# Reshaping a minibinder against peptidoglycan-associated lipoprotein

The surface of peptidoglycan-associated lipoprotein that this minibinder covers spans several strands, a neighbouring helix and the C-terminal tail, mixing hydrophobic and charged side chains. All structures and binding changes here are computational predictions, not experimental observations.

Target sequence: MKRLLIPAALALLLAACSSTPDSSDKAGGAPVETRGGSGGVTTVTTGGVESRGLPAVLTDPTSILSKRSVYFDFDSYEVKSEYKDLVTAHAKFLTDNRQFKMLIQGNTDERGSREYNLALGQKRADAVRKMLTLLGAREDQLESVSLGEEKPKNEGHDESAWAQNRRGDMLYSGEF

Starting binder: DIREFIEEFAPYMTPRQRRRLERALRFQADELSARERRAALRRLRAMAREQPDLSPNQYILAFLEFAREARRR

Modelled complex:
């Protein structure tokens, strides 16, 4: 009677997210390893975006803009003050580069119902988006969505894993 | 198109929920070619036929994955 099957849709989402959840890049689903292929550096300057990747300022590990995650305490959606500089840097980049868009994805650890965690993830993503707009990013550059608990960065069942999963991720155009 | 999808499959949602869903789907769709968008929406319609009463967030999560798969092809 009831169809519990959209295993293809949800299963694919789980597989893709569970293996490569975030902007810290993954070969298959996450973007960083796609920049420039193997040994050939296809460096993208800030002003010259190639179709293959993002400007180096967004992907260079020494750049603050390569850091894409805001972490949250258990059951909280408050952006802690330690992330103010990070979020400010991303807001400045968006303000200076109106052509770029950012999707903020909110995530939770596994504790609680899926429905509760979809809502909590949305609140986390919204908090980051609101801070970005207060810092100057335009509303039309931003969207916030929730992955709930469905796409863990770390699949473990302890606090070290859960802390990594309580996060909001900032993804630029081409990464989502 | 996205508006048609929402009118057809999400009449049970509040107006605010429908606006949220439409905005999020359009934001993602703007990153897709017309062909990729059609493929992702086709899969979203198929899912909606099989699973009534999904929330806005469930549709948004599914569309994200369908869009990523469409780009891989």
């Amino acid at each position: 009677m009831k169809r519990l099957l959209i295993p293809a849709a949800l299963a694919l989402l789980l597989a893709a997210c569970s293996s490569t959840p975030d902007s810290s890049d993954k070969a298959g689903g996450a973007p960083v390893e796609t920049r420039g292929g193997s040994g050939g550096v296809t460096t993208v300057t800030t002003g010259g975006v190639e179709s293959r990747g993002l400007p180096a300022v967004l992907t260079d590990p020494t750049s603050i803009l390569s850091k894409r995650s805001v972490y949250f305490d258990f059951d909280s959606y408050e952006v802690k003050s330690e992330y103010k500089d990070l979020v400010t840097a991303h807001a400045k980049f968006l303000t200076d580069n109106r052509q770029f868009k950012m999707l903020i994805q909110g995530n939770t650890d596994e504790r609680g119902s899926r429905e509760y965690n979809l809502a909590l993830g949305q609140k986390r993503a919204d908090a980051v988006r609101k801070m970005l707009t207060l810092l100057g990013a335009r509303e039309d550059q931003l969207e916030s969505v929730s992955l709930g608990e469905e796409k863990p960065k770390n699949e473990g069942h302890d606090e070290s894993a859960w802390a990594q999963n309580r996060r909001g991720d900032m993804l630029y155009s081409g990464e989502f | 198109d996205i508006r048609e999808f929402i009118e057809e499959f999400a009449p049970y949602m509040t107006p605010r929920q429908r606006r949220r869903l439409e905005r999020a789907l359009r934001f993602q769709a703007d990153e897709l070619s017309a062909r990729e968008r059609r493929a992702a929406l086709r899969r979203l319609r198929a899912m909606a036929r099989e699973q009534p009463d999904l929330s806005p967030n469930q549709y948004i999560l599914a569309f994200l994955e369908f869009a990523r798969e469409a780009r891989r092809r």

The binder initially meets the target mainly through helices 2 and 4. Each mutant is made from, and compared with, the template, meaning the best design so far. Replacements are always in the binder, and residues numbered above 100 are always the target's.

## A24H + S55L

Problem: What does A24H's counterpart in the loop, S55L, do when the two are combined?

Solution: A24->H + S55->L is predicted to be harmless, with no real gain, so the template stays. In helix 2, histidine rests against target E143 as alanine did, while loop position 55 makes no lasting contact either way. The binder shifts, gaining some contacts and losing others.

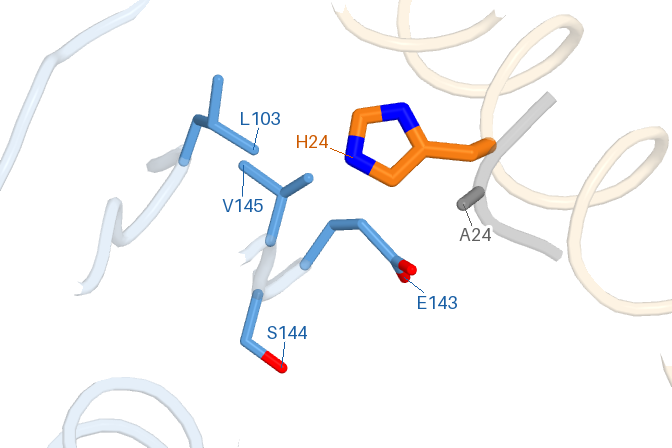
A24->H near L103, E143, S144 and V145, with the old side chain gray, the new one orange and target residues blue. Dashes in these pictures mark polar contacts in a single prediction; some don't hold up in repeat predictions, and the text doesn't count them.

## E31M + R71H

Problem: What happens with methionine at 31 and histidine at 71?

Solution: E31->M + R71->H underperforms badly in silico and cannot be placed reliably on the target. Binder E31, in helix 2, lay against S173 and F176 and hydrogen-bonded to the G174 backbone. Binder R71, in helix 4, bonded to the F176 backbone, which the shorter histidine may not reach.

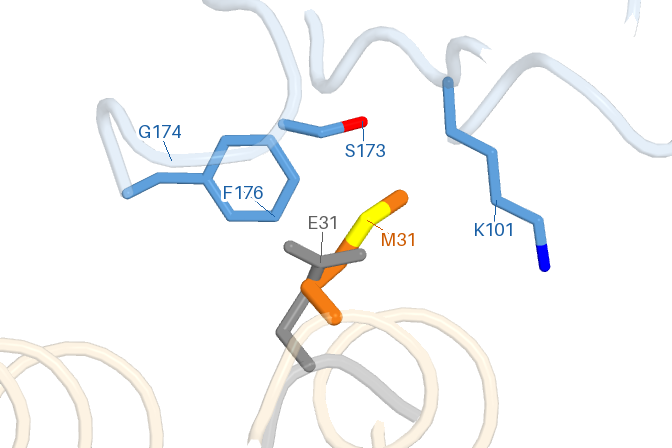
E31->M near target K101, S173, G174 and F176.

## A34P + S55L + L61I

Problem: How does the binder fare with proline at 34, leucine at 55 and isoleucine at 61?

Solution: A34->P + S55->L + L61->I outperforms the template by a wide margin in silico and takes its place. The binder shifts, and L55 now meets target R114. In helix 4, position 61 keeps L147 but trades target L13 for E150 and K151, whose side-chain carbons can shelter an isoleucine. Position 34, in helix 3, has no lasting contact before or after. No replacement can be credited alone, and L55 brought no gain when paired with H24.

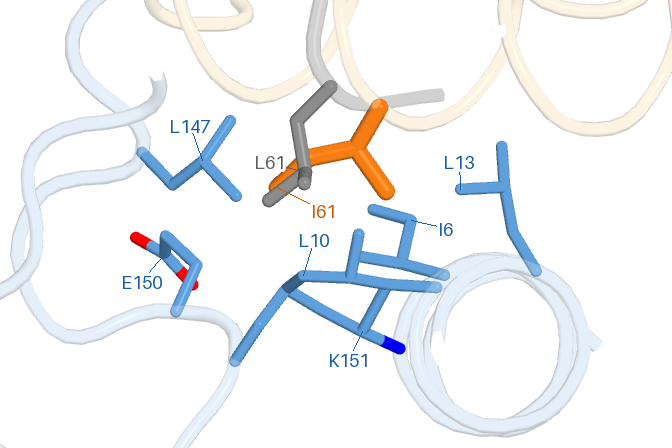
L61->I near target L13, L147, E150 and K151.

## R20Y + F27L

Problem: Can helix 2 take tyrosine at 20 and leucine at 27?

Solution: R20->Y + F27->L is predicted to be very harmful, leaving no dependable binding pose. Binder R20 hydrogen-bonded to Q122 and formed a salt bridge with D126, which uncharged tyrosine cannot do. F27 sat among K101, M102, L103, Q141, L142, E143 and F176, a pocket that leucine probably fills less well.

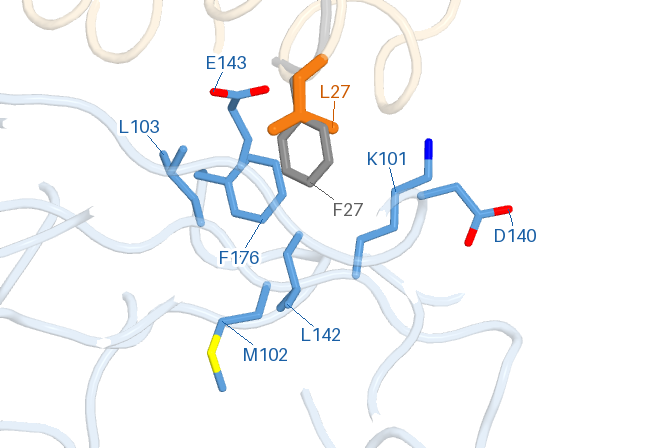
F27->L overlaid on the template's pose, near target K101, L103, E143 and F176.

## R20K + I61L + E65R

Problem: What follows from lysine at 20, leucine at 61 and arginine at 65?

Solution: In silico, R20->K + I61->L + E65->R underperforms by a long way. Lysine keeps the charge but leaves Q122 and D126 for E143 and the S144 backbone. L61 retains only L147, and position 65 in helix 4 loses its faint touch on target A9 and L13. The binder also shifts, so the cause may be shared.

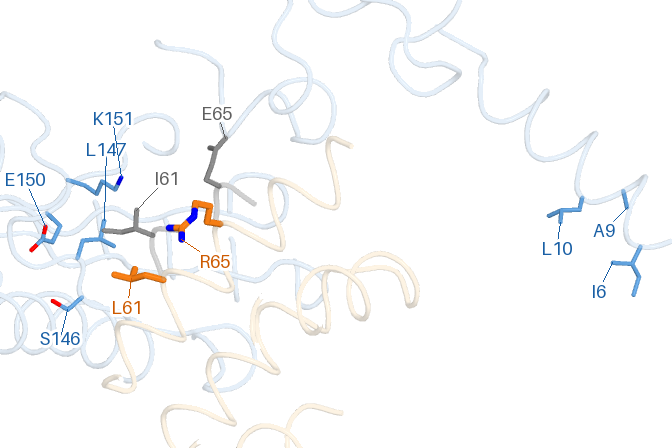
I61->L + E65->R near target A9, L147, E150 and K151.

## R23H + Q28N + R35Y

Problem: What is the effect of histidine at 23, asparagine at 28 and tyrosine at 35?

Solution: R23->H + Q28->N + R35->Y is predicted to be severely harmful, and its placement is uncertain. In helix 2, R23 formed a salt bridge with target E143, and Q28 leaned on F176. Both new side chains are shorter, and histidine is mostly neutral, which plausibly costs those contacts. R35, in helix 3, had no regular partner.

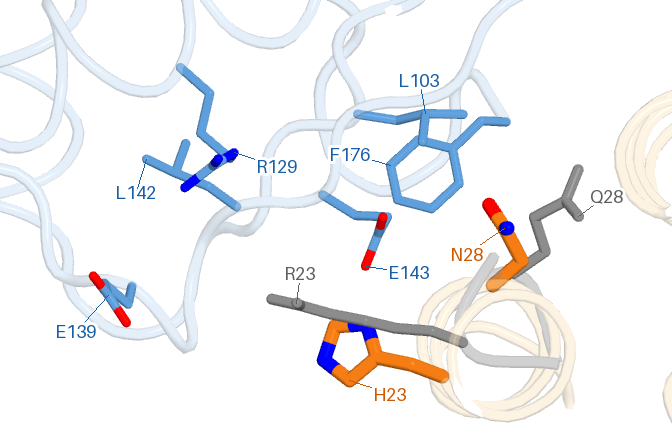
R23->H + Q28->N near target R129, E143 and F176.

## E31Y + R68Y

Problem: How do tyrosines at 31 and 68 compare with the template?

Solution: E31->Y + R68->Y falls far short, underperforming in silico with no trustworthy pose. Binder E31 rested on S173 and F176, while R68 in helix 4 only grazed target L13. A bulky ring at 31 may crowd the target's tail, though the two effects cannot be separated.

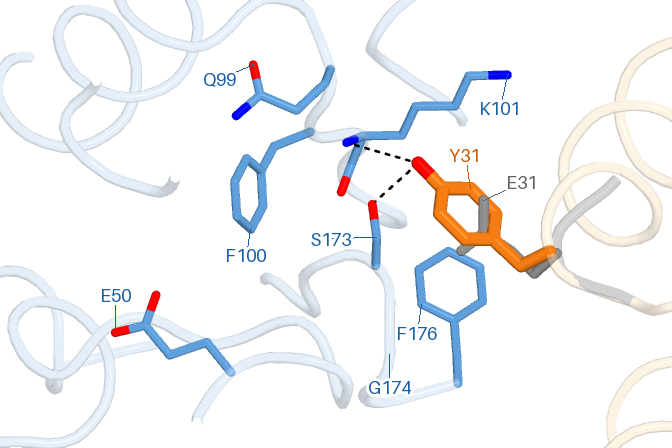
E31->Y near target K101, S173, G174 and F176.

## L55A + I60S + R71Y

Problem: What comes of alanine at 55, serine at 60 and tyrosine at 71?

Solution: L55->A + I60->S + R71->Y is predicted to do great harm, and no convincing complex emerges. L55 lay against target R114, I60 in helix 4 covered V145, and R71 bonded to the F176 backbone. Alanine and serine offer much less hydrophobic surface, so several supports probably weaken together.

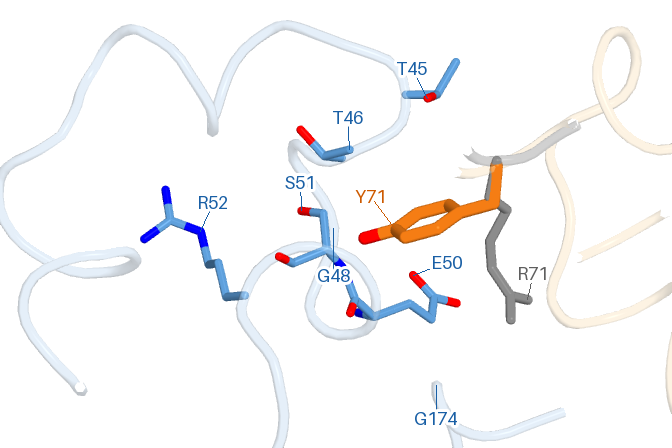
R71->Y overlaid on the template's pose, near target E50, R52 and G174.

## E36R + L64A + R71L

Problem: How does a mutant with arginine at 36, alanine at 64 and leucine at 71 do?

Solution: E36->R + L64->A + R71->L underperforms heavily in silico, without a reliable pose. E36, in helix 3, had no lasting contact, but L64 and R71 in helix 4 both held target F176. Alanine has little reach, and leucine's side chain cannot hydrogen-bond, so the grip on the tail likely suffers.

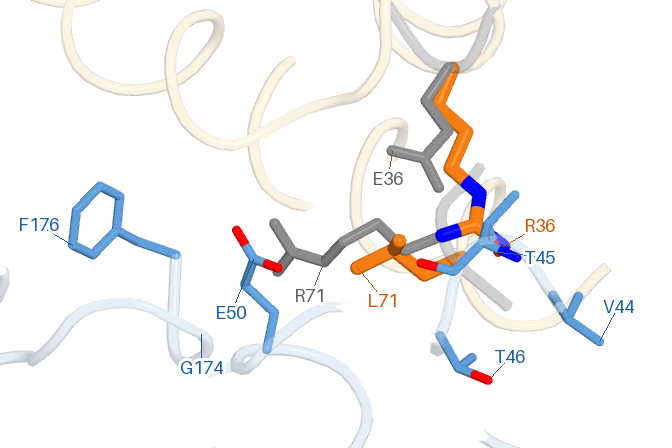
R71->L + E36->R overlaid on the template's pose, near target E50, G174 and F176.

## F27Y + L64I + R71N

Problem: What about tyrosine at 27, isoleucine at 64 and asparagine at 71?

Solution: F27->Y + L64->I + R71->N is predicted to be highly harmful, with the binder's position left unresolved. All three original residues touched target F176. This mutant adds a hydroxyl in the pocket, alters branching at 64 and shortens the hydrogen-bond donor at 71, any of which could contribute.

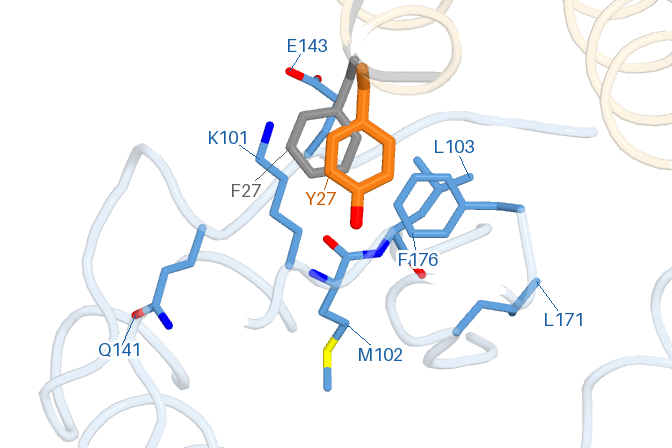
F27->Y overlaid on the template's pose, near target M102, L103, Q141 and F176.

## I61L + L64F

Problem: How does helix 4 respond to leucine at 61 and phenylalanine at 64?

Solution: I61->L + L64->F underperforms in silico. L61 again keeps L147 but loses E150 and K151, while position 64 moves from F176 to L103. The binder shifts and its I60 leaves V145, suggesting that shape matters along this helix as well as hydrophobicity.

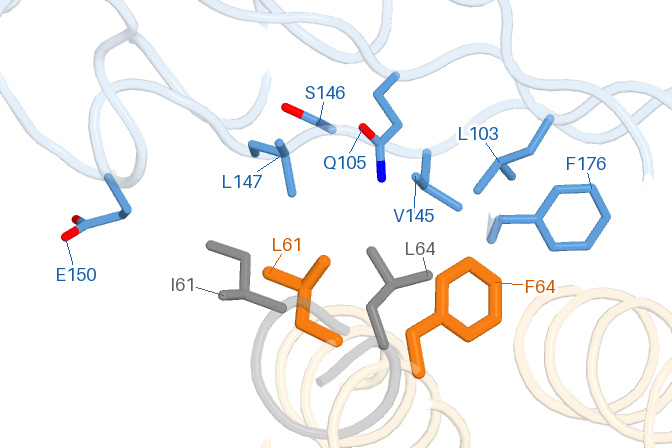
I61->L + L64->F near target L103, V145, L147, E150 and F176.

## F27Y + I60M

Problem: What results when tyrosine at 27 is paired with methionine at 60?

Solution: F27->Y + I60->M is predicted to be harmful. Tyrosine keeps most of the pocket contacts and adds hydrogen bonds to the M102 and Q141 backbones, while methionine still covers V145. The contacts do not explain the decline, although burying a hydroxyl can cost more than its bonds repay.

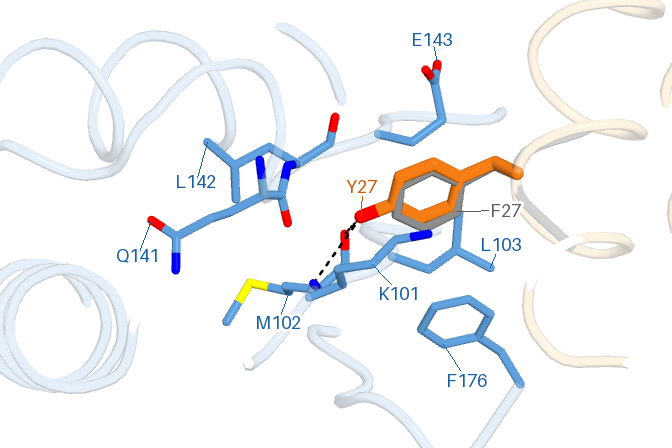
F27->Y near target M102, L103, Q141 and F176.

## E31V + I60V

Problem: What do valines at 31 and 60 do?

Solution: E31->V + I60->V outperforms the template in silico and is carried forward. V31 keeps F176 but not S173, and V60 keeps V145. As the binder shifts, its E65 reaches target C17 and its D30 loses a salt bridge with K101. A compact nonpolar residue may suit F176 better than glutamate, though neither valine is tested alone.

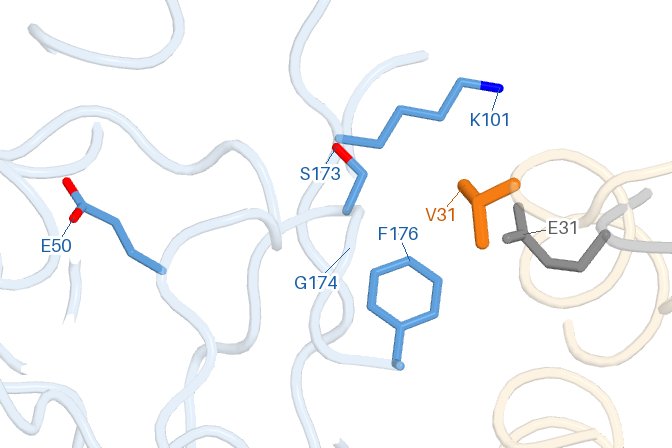
E31->V near target K101, S173 and F176.

## R20K + F27W

Problem: How do lysine at 20 and tryptophan at 27 affect the design?

Solution: R20->K + F27->W is predicted to be strongly harmful. Lysine touches Q122 but again abandons D126 for E143 and the S144 backbone. Tryptophan loses M102, and the shifted binder leaves target C17. The larger ring may fit the pocket less closely.

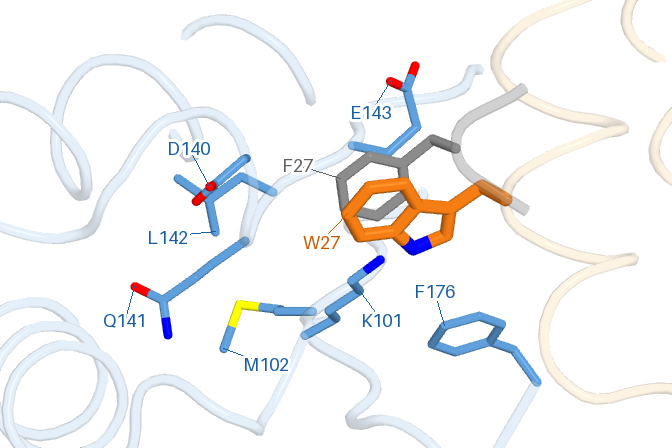
F27->W near target K101, M102, E143 and F176.

## Q28D + V31E + D53E

Problem: What happens with aspartate at 28 and glutamates at 31 and 53?

Solution: Q28->D + V31->E + D53->E greatly underperforms in silico and yields no credible pose. Q28 brushed target L103 and F176, V31 lay on F176, and loop residue D53 had no regular partner. Earlier templates tolerated E31, so the trouble may be two added negative charges together beside this hydrophobic patch.

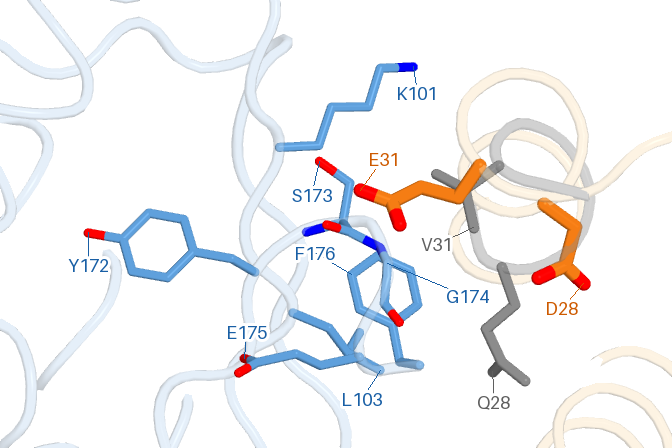
V31->E + Q28->D overlaid on the template's pose, near target L103, E175 and F176.

## F27I + E65W + R68I

Problem: How does the binder do with isoleucines at 27 and 68 and tryptophan at 65?

Solution: F27->I + E65->W + R68->I is predicted to be very harmful, and the binding pose is in doubt. E65 touched target C17, and R68 just reached L171 and E175. F27 had far more extensive contacts, making the loss of its flat ring the likeliest cause.

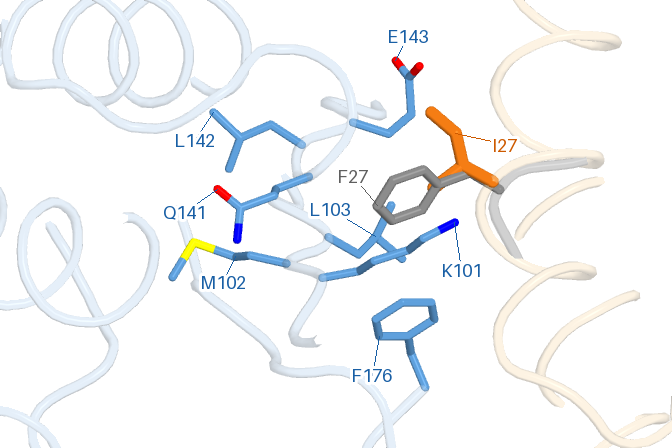
F27->I overlaid on the template's pose, near target K101, L103, E143 and F176.

## D30G + Q58K

Problem: What is the effect of glycine at 30 and lysine at 58?

Solution: D30->G + Q58->K outperforms the template in silico and replaces it. In helix 4, Q58 only skimmed target E150, whereas K58 forms a salt bridge with it. Glycine in helix 2 gives up a marginal contact with K101, and the shifted binder leaves target C17. The new charge pair is a plausible, though not isolated, source of the gain.

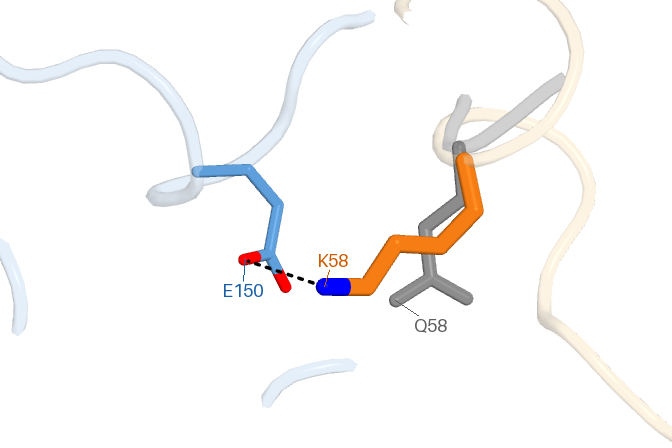
Q58->K beside target E150.

## What this target wants from a binder

The best design carries D30->G + E31->V + A34->P + S55->L + Q58->K + I60->V + L61->I. It far outperforms the start in silico, with a confidently modelled interface.

Final binder: DIREFIEEFAPYMTPRQRRRLERALRFQAGVLSPRERRAALRRLRAMAREQPDLLPNKYVIAFLEFAREARRR

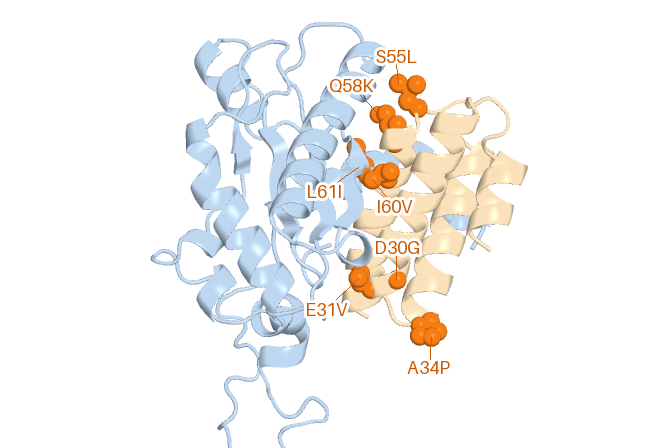
The whole final complex, with the target pale blue, the binder pale orange and side chains that differ from the start as orange spheres.

On helix 2, the predictions favor phenylalanine at 27 in the pocket around target L103, arginines at 20 and 23 pairing with D126 and E143, and a compact valine at 31 against the tail.

On helix 4 and the preceding loop, they favor L55 and P56 against the target helix bearing L118, N57 bonding to the L147 backbone, and a positive K58 facing E150. Branched hydrophobic residues cover the rest, with V60 on V145, I61 on L147, E150 and K151, and L64 on F176, whose backbone R71 holds.

Because replacements always came in groups, each preference is an inference. The predictions argue against replacing F27, R20, R23, L64 or R71, returning to leucine at 61, putting long or bulky hydrophobic residues at 31, and clustering acids beside F176.